# Mutants of a minibinder against sarcosine oxidase subunit gamma

The binder covers a surface of sarcosine oxidase subunit gamma from Gemmatimonas sp. formed by two alanine-rich helical segments and the neighbouring loops. The loops contribute proline, valine and isoleucine, along with some polar side chains. The binder is a 65-residue, three-helix miniprotein. All structures and binding effects described here are inferred by computation, not observed in experiments.

Target sequence: MSDHLPVDPALVARMAAASSPAAMLRALPLPLLISVRARGGACSRVAAALAVEALPGHGPMVSSPVGRVIWLRPDEWLVEAAITPRDALLAALSQAVGDGTADAEGAVVELLASRHVLELSGPRTRDVLAAMCTLDLHPRAFPVGHATQTLLARAPVLLQLVDATPTWRLLVRPSFVSYVVEWLADAMEGAEPFPRGGDAGGAGRTAG

Starting binder sequence: SREELARLLEEFFQALAKHGGAAEGSEAFRAMERGWKRADASGDPEDMEEFLRLLRAFIDEVERL

Predicted complex (target, then binder):
Amino acid sequence: MSDHLPVDPALVARMAAASSPAAMLRALPLPLLISVRARGGACSRVAAALAVEALPGHGPMVSSPVGRVIWLRPDEWLVEAAITPRDALLAALSQAVGDGTADAEGAVVELLASRHVLELSGPRTRDVLAAMCTLDLHPRAFPVGHATQTLLARAPVLLQLVDATPTWRLLVRPSFVSYVVEWLADAMEGAEPFPRGGDAGGAGRTAG
Amino acid sequence: SREELARLLEEFFQALAKHGGAAEGSEAFRAMERGWKRADASGDPEDMEEFLRLLRAFIDEVERL
């Protein structure tokens, strides 16, 4: 079970071909991903197991020594574990919610092999994403360190803004990864090398 | 080091599994969390070493319960 889930080499080639300094798209290695549902007193025990004072609400991701904690919806969080031992973390979270007992106050599910992670970075990436979704991506509405679930065209994704480059990460179900990559690549290829605000002229026609 | 953090995190999970949430909200837990926030924000190795000491201290406190 140490295998990572590789992205199809043809999709990797597609992403590389569409990438430019304006917008770079690549697949990232799959982290340990855990869905944690918790309610009532389990919330504080889950927070303790994640070494955070409290579970986050909608918007900001919270960093801890265990990894990142991301609100998905009421009573459910995603944990992206970086270096935490898998079995020990899963056991701690399961105990915190009473998973598998009659009195359970939640549930813990490892999402291994159920997601691909894409990284989209560069100065035109807000324009690229805006072609595919109606979410307000302005920094005031979507600050660095935030994550939200949305649709890119018809594909559900978890969209994360990692830094001010900007750098985005997208968690995508395997059944949608080709769809998302082709849509993003098409939008990236249609993006001008320069911001559109002051038409810079025809020099961009020689750029691929 | 990353190896040291991973080892301490395993001890951390095991201590919590044995003792439940009894140490939630303790001063040792809060000190550990503050130490992580400082280390994460600064990236300084000295802050990381302090965090690791605080994590060890929390584990030791929980295991005395």

In the starting model, binder helix 1 sets F13 among target V66, T84, A88, L89 and A92. The following loop brings E24 to target S44, R45 and A48. Helix 2 runs from target A48 toward the S63–P65 loop, which helix 3 also reaches. Each mutant is made from, and compared with, the current lead, which is initially the starting design.

## 1. L5V/A17H

The L5V/A17H mutant is predicted to bind the target far less strongly than the current lead. In the lead, both residues lie on helix 1, where L5 grazes target P65 and the A17 backbone hydrogen-bonds to target Q95. The mutant cannot be placed reliably, so its contacts are unknown. Histidine may crowd the target helix, and valine is a poorer helix former than leucine, but the two effects cannot be separated.

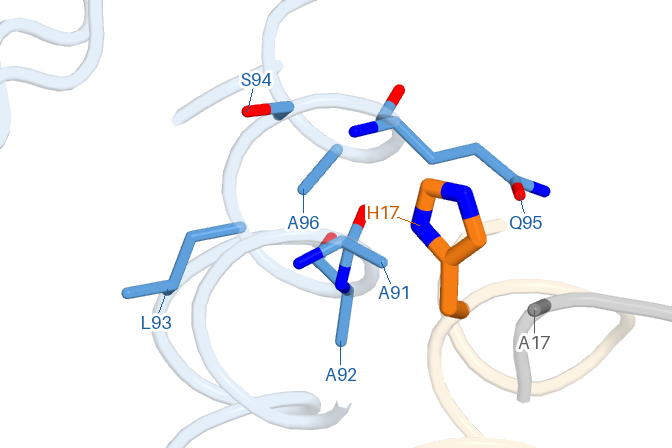
A17H is overlaid on the lead's pose near target A91, A92 and Q95, with the old side chain gray, the new one orange and target residues blue. Only one of the repeated predictions is pictured each time, with dashes for its possible hydrogen bonds; the text counts only contacts that most of the models share.

## 2. A6I/W36T

In the A6I/W36T mutant, the modelled interaction with the target is greatly weakened. Binder A6 on helix 1 originally just reaches target I83 and P85, while W36 on helix 2 lies against target S64 and P65 and hydrogen-bonds to the S63 backbone. No dependable binding geometry emerges for the mutant. Threonine cannot offer proline the broad face of an indole ring, which is a plausible cause, although A6I may contribute.

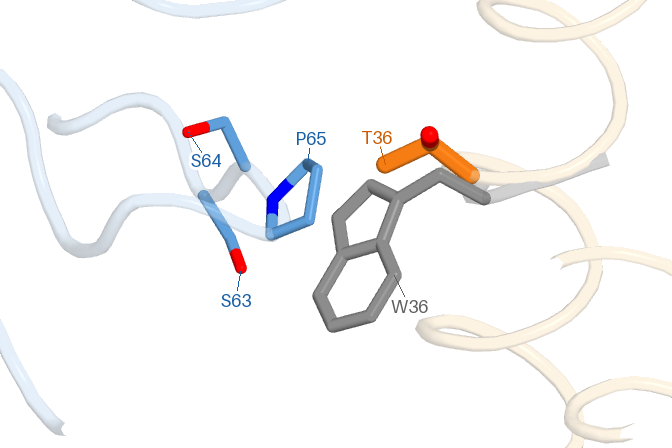
W36T is overlaid on the lead's pose beside target S63, S64 and P65.

## 3. E10M

With E10M included, the binder is expected to fall far short of the current lead. E10 on helix 1 rests against target P85, and the methionine mutant has no well-defined position on the target. That contact alone does not explain so large a loss, since methionine could also pack against proline. The charge or solvation of glutamate may matter here.

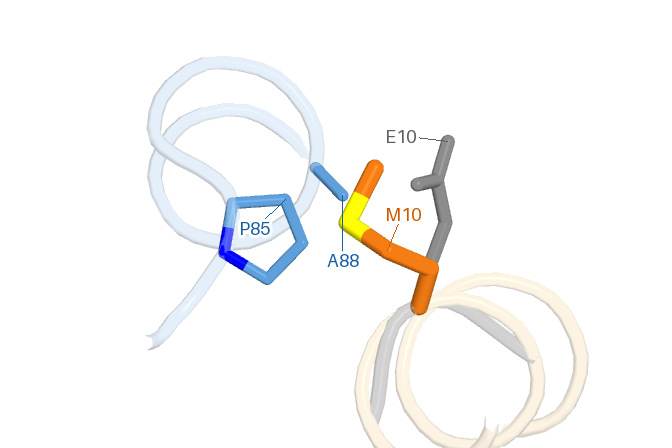
E10M is overlaid on the lead's pose with target P85 and A88.

## 4. E24M/F51L

Following E24M/F51L, the complex shows severely impaired binding in the prediction. In the lead, binder loop residue E24 hydrogen-bonds to target S44 and the R45 backbone, and F51 on helix 3 meets target P65. The mutant's placement is uncertain. Methionine lacks the carboxylate that accepts those hydrogen bonds, and leucine lacks the aromatic ring that suits proline, so either mutation could be responsible.

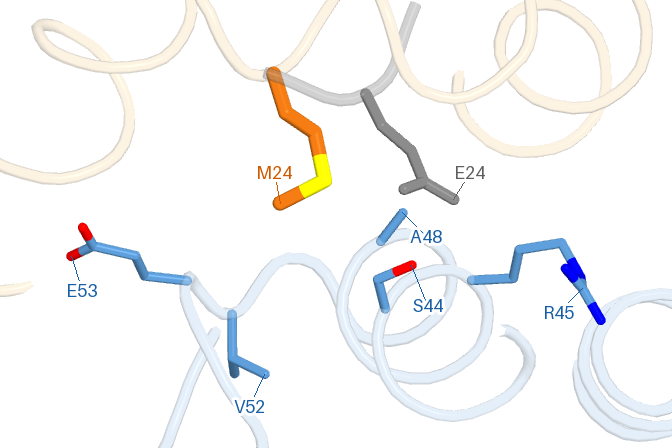
E24M is shown with target S44, R45, A48, V52 and E53.

## 5. E10L

The E10L mutant is computed to bind much less strongly than the current lead. Leucine replaces the glutamate next to target P85, and no trustworthy complex results. Both a flexible and a branched hydrophobic side chain have now fared poorly at binder position 10. This suggests that the site benefits from polarity or negative charge, even though its target neighbour is nonpolar.

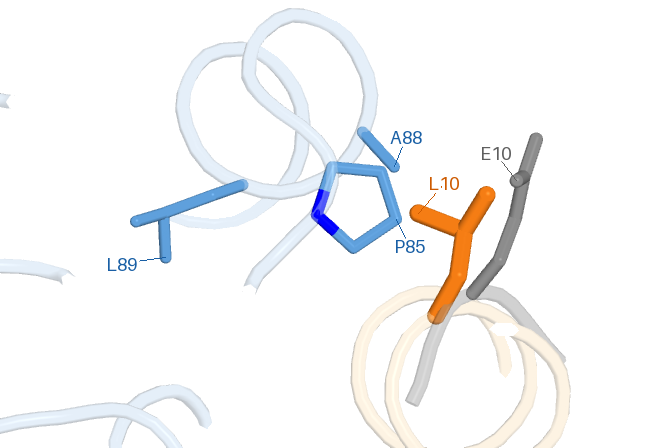
E10L is overlaid on the lead's pose near target P85, A88 and L89.

## 6. F12L

In the F12L mutant, the predicted interaction is sharply weakened. F12 on binder helix 1 covers target A51, whereas the leucine mutant cannot be positioned with confidence. Leucine keeps the hydrophobic character but is smaller and not planar. Because alanine projects so little from the target, the binder may need a large ring to close the gap, and that ring may also support its own fold.

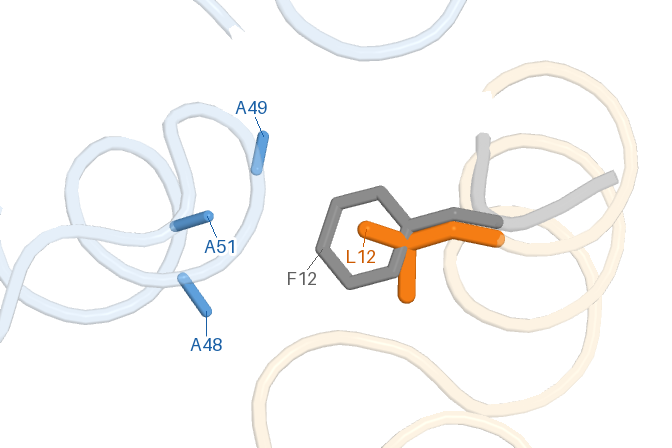
F12L is shown beside target A48, A49 and A51.

## 7. A17L/D40P

A binder carrying A17L/D40P is expected to underperform the current lead by a wide margin. The lead hydrogen-bonds to target Q95 through the A17 backbone and to target S63 through D40 on helix 2. The mutant model is too uncertain to assign contacts. Proline removes the carboxylate and tends to disrupt helices, while leucine adds bulk close to the target, so the loss cannot be assigned to either alone.

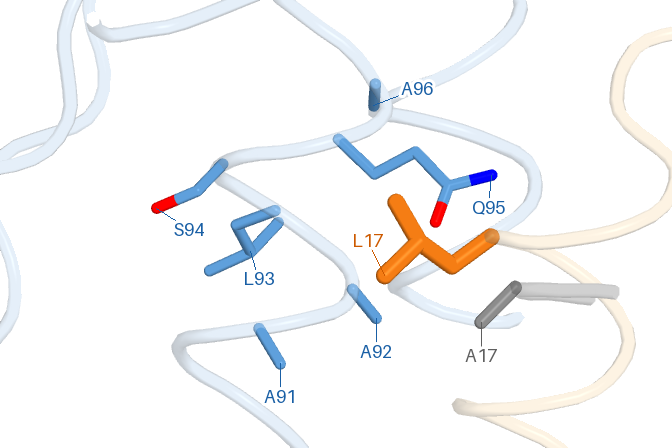
A17L is overlaid on the lead's pose along target residues A91 to A96.

## 8. L16S/A17N

Following L16S/A17N, computed binding is heavily impaired. On binder helix 1, L16 lightly brushes target A48, A49 and Q95, but S16 keeps no consistent contact. N17 only skims Q95, to which the A17 backbone was hydrogen-bonded. Elsewhere, binder L9 gains contact with target T84, while E24 loses its packing against S44 and its hydrogen bonds to S44 and the R45 backbone. Polar side chains probably suit this alanine-rich patch poorly, and the pair appears to unsettle the adjacent binder loop.

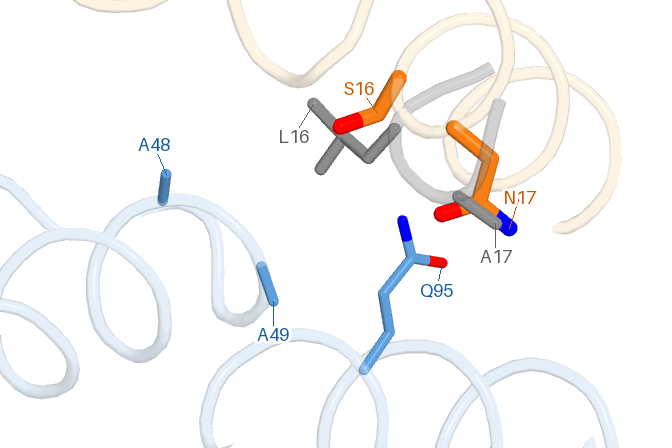
L16S and A17N are shown with target A48, A49 and Q95.

## 9. L16M

The L16M mutant is predicted to bind more strongly than the current lead. Where leucine made only glancing contact, M16 settles against target A48 and A49. Its longer, unbranched side chain probably reaches these small methyl groups more easily. Binder A17 gains contact with target A92 but gives up its backbone hydrogen bond to Q95, and binder E33 loses its hydrogen bond to the target E53 backbone. The closer nonpolar fit appears to outweigh these losses. L16M is carried forward, and this mutant replaces the starting design as the current lead.

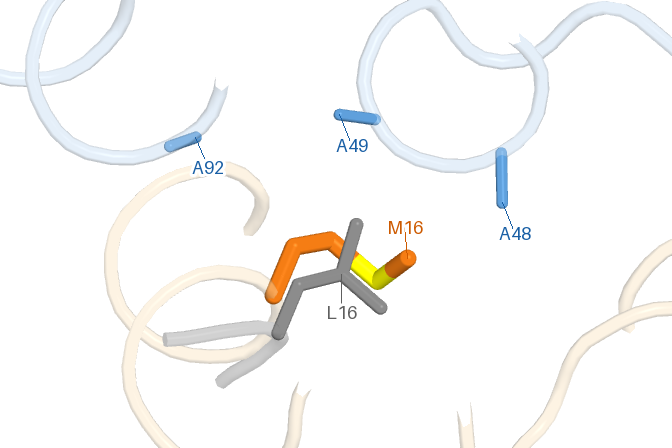
L16M is shown with target A48, A49 and A92.

## 10. M16A/E24N

In the M16A/E24N mutant, the modelled interaction is weakened. Binder A16 retains only a marginal contact with target A49. N24 still meets target A48 but lacks the hydrogen bonds and packing that E24 makes at S44 and R45. The wider interface also shifts: binder L9 gains target P85, F13 exchanges P85 for T84, A17 loses A92 and F29 loses A48. Both new side chains are shorter, so reduced reach is a likely explanation, though the share of each is unknown.

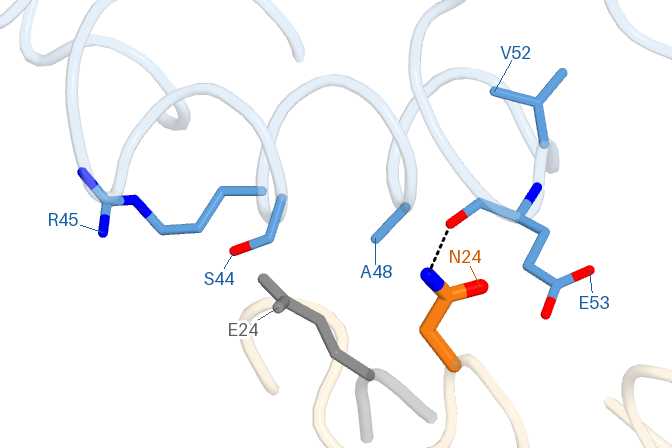
E24N is shown with target S44, R45, A48, V52 and E53.

## 11. E10H/F13Y

With E10H/F13Y included, the binder is expected to trail far behind the current lead. In the lead, E10 adjoins target P85, and F13 sits among target V66, P85, A88, L89 and A92. The mutant yields no reliable arrangement on the target. A tyrosine hydroxyl could be costly to bury in such nonpolar surroundings. However, other replacements of E10 are damaging by themselves, so histidine could equally account for the result.

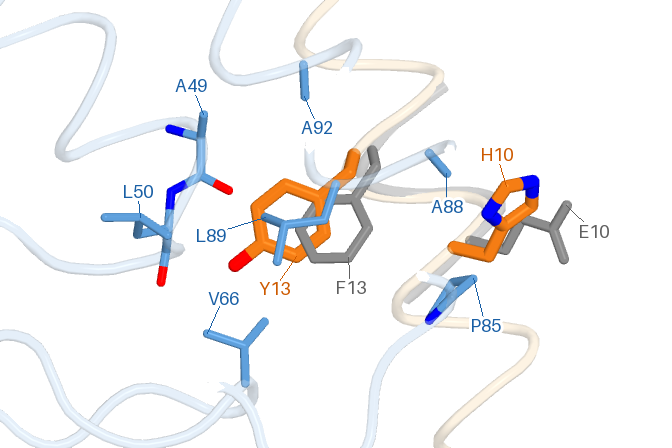
E10H and F13Y are overlaid on the lead's pose near target V66, P85, A88, L89 and A92.

## 12. E33D

Following E33D, the complex shows impaired predicted binding. E33 on binder helix 2 lies against target V52 and E53, despite sharing the negative charge of E53. Aspartate, one methylene shorter, loses that packing while its charge remains near E53. The hydrogen bond from binder D40 to target S63 also disappears. The mutation seems to keep the unfavorable feature of glutamate while removing the useful one.

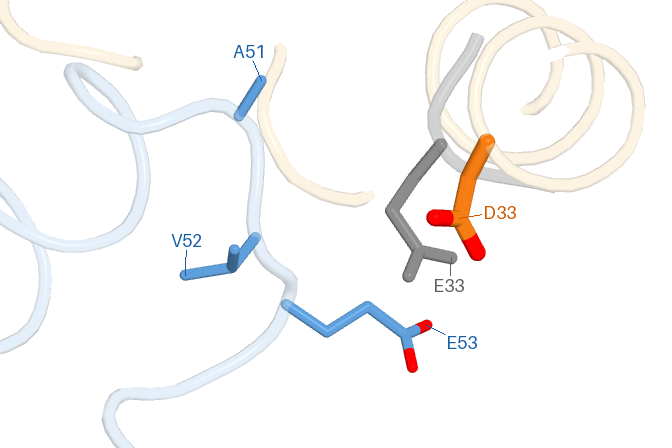
E33D is shown beside target A51, V52 and E53.

## 13. F51V

The F51V mutant is computed to bind far less strongly than the current lead. F51 on binder helix 3 joins W36 against target P65, and with valine the binder's position becomes uncertain. Valine is probably too short to reach the proline and may leave a cavity between the binder's helices. A need for the ring would also fit the result for E24M/F51L, although only the present mutant isolates position 51.

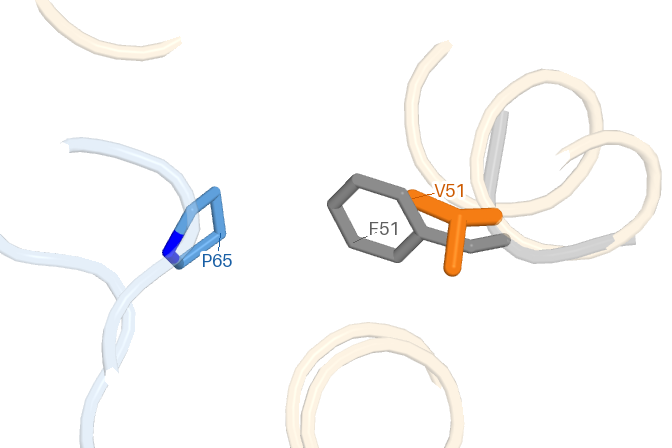
F51V is overlaid on the lead's pose next to target P65.

## 14. F12V

In the F12V mutant, the predicted interaction is greatly weakened. Binder F12 spans target A49 and A51 in the current lead, and no credible complex is obtained with valine. Leucine and valine have each produced a large loss as single mutations here. Hydrophobicity alone therefore appears insufficient, and the size or flat shape of phenylalanine is probably important.

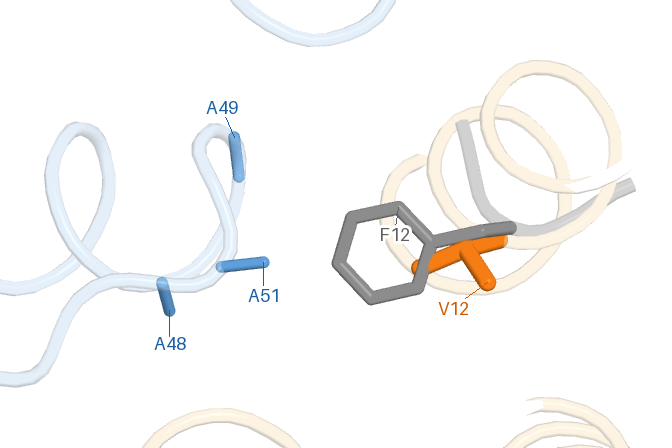
F12V is overlaid on the lead's pose with target A48, A49 and A51.

## 15. A6L/E33V

A binder carrying A6L/E33V is expected to outbind the current lead. On helix 1, A6 scarcely reaches target I83 and P85, whereas L6 fits against I83 and T84, and nearby L9 gains contact with P85. On helix 2, V33 stays against target E53 without placing a like charge beside it, although neither it nor F29 now contacts target V52. Added nonpolar packing and relief of repulsion are both plausible benefits, but neither mutation is tested alone. Both are carried forward.

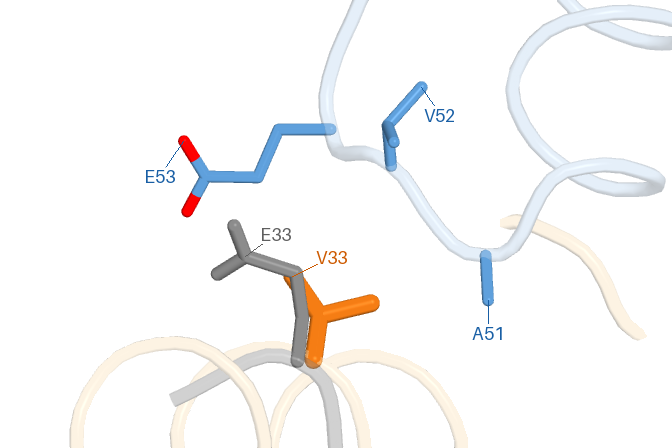
E33V is shown beside target A51, V52 and E53.

## Final design and target preferences

The best design in the series is A6L/L16M/E33V, which is predicted to bind far better than the starting design and has a confidently modelled interface.

Final binder sequence: SREELLRLLEEFFQAMAKHGGAAEGSEAFRAMVRGWKRADASGDPEDMEEFLRLLRAFIDEVERL

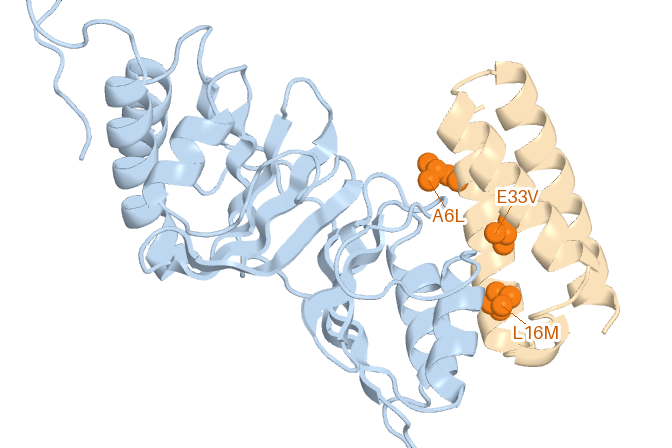
The final complex is shown with the target pale blue, the binder pale orange and the side chains introduced by A6L/L16M/E33V as orange spheres.

The predictions favor nonpolar side chains large enough to reach the target's small alanines and prolines. The clearest evidence comes from single mutations, which support binder F12 over target A49 and A51, M16 over A48 and A49, and F51 against P65. Binder F13 in the patch around target L89, W36 on the S63–P65 loop and L6 beside I83 fit the same pattern, although they are tested only in pairs.

Around this packing, the predictions favor keeping binder E10 beside target P85. Less directly, they support the hydrogen-bonding carboxylates of E24 at target S44 and D40 at target S63, and a small residue at position 17 facing A92. Near target E53, the favored design has an uncharged valine at binder position 33, and its K37 forms a salt bridge with that glutamate.

The changes to avoid, on these predictions, are smaller aliphatic residues at binder positions 12 and 51, hydrophobic replacements of E10 and aspartate at position 33. Paired mutants also caution against short side chains at position 16, added bulk at position 17 and proline in helix 2.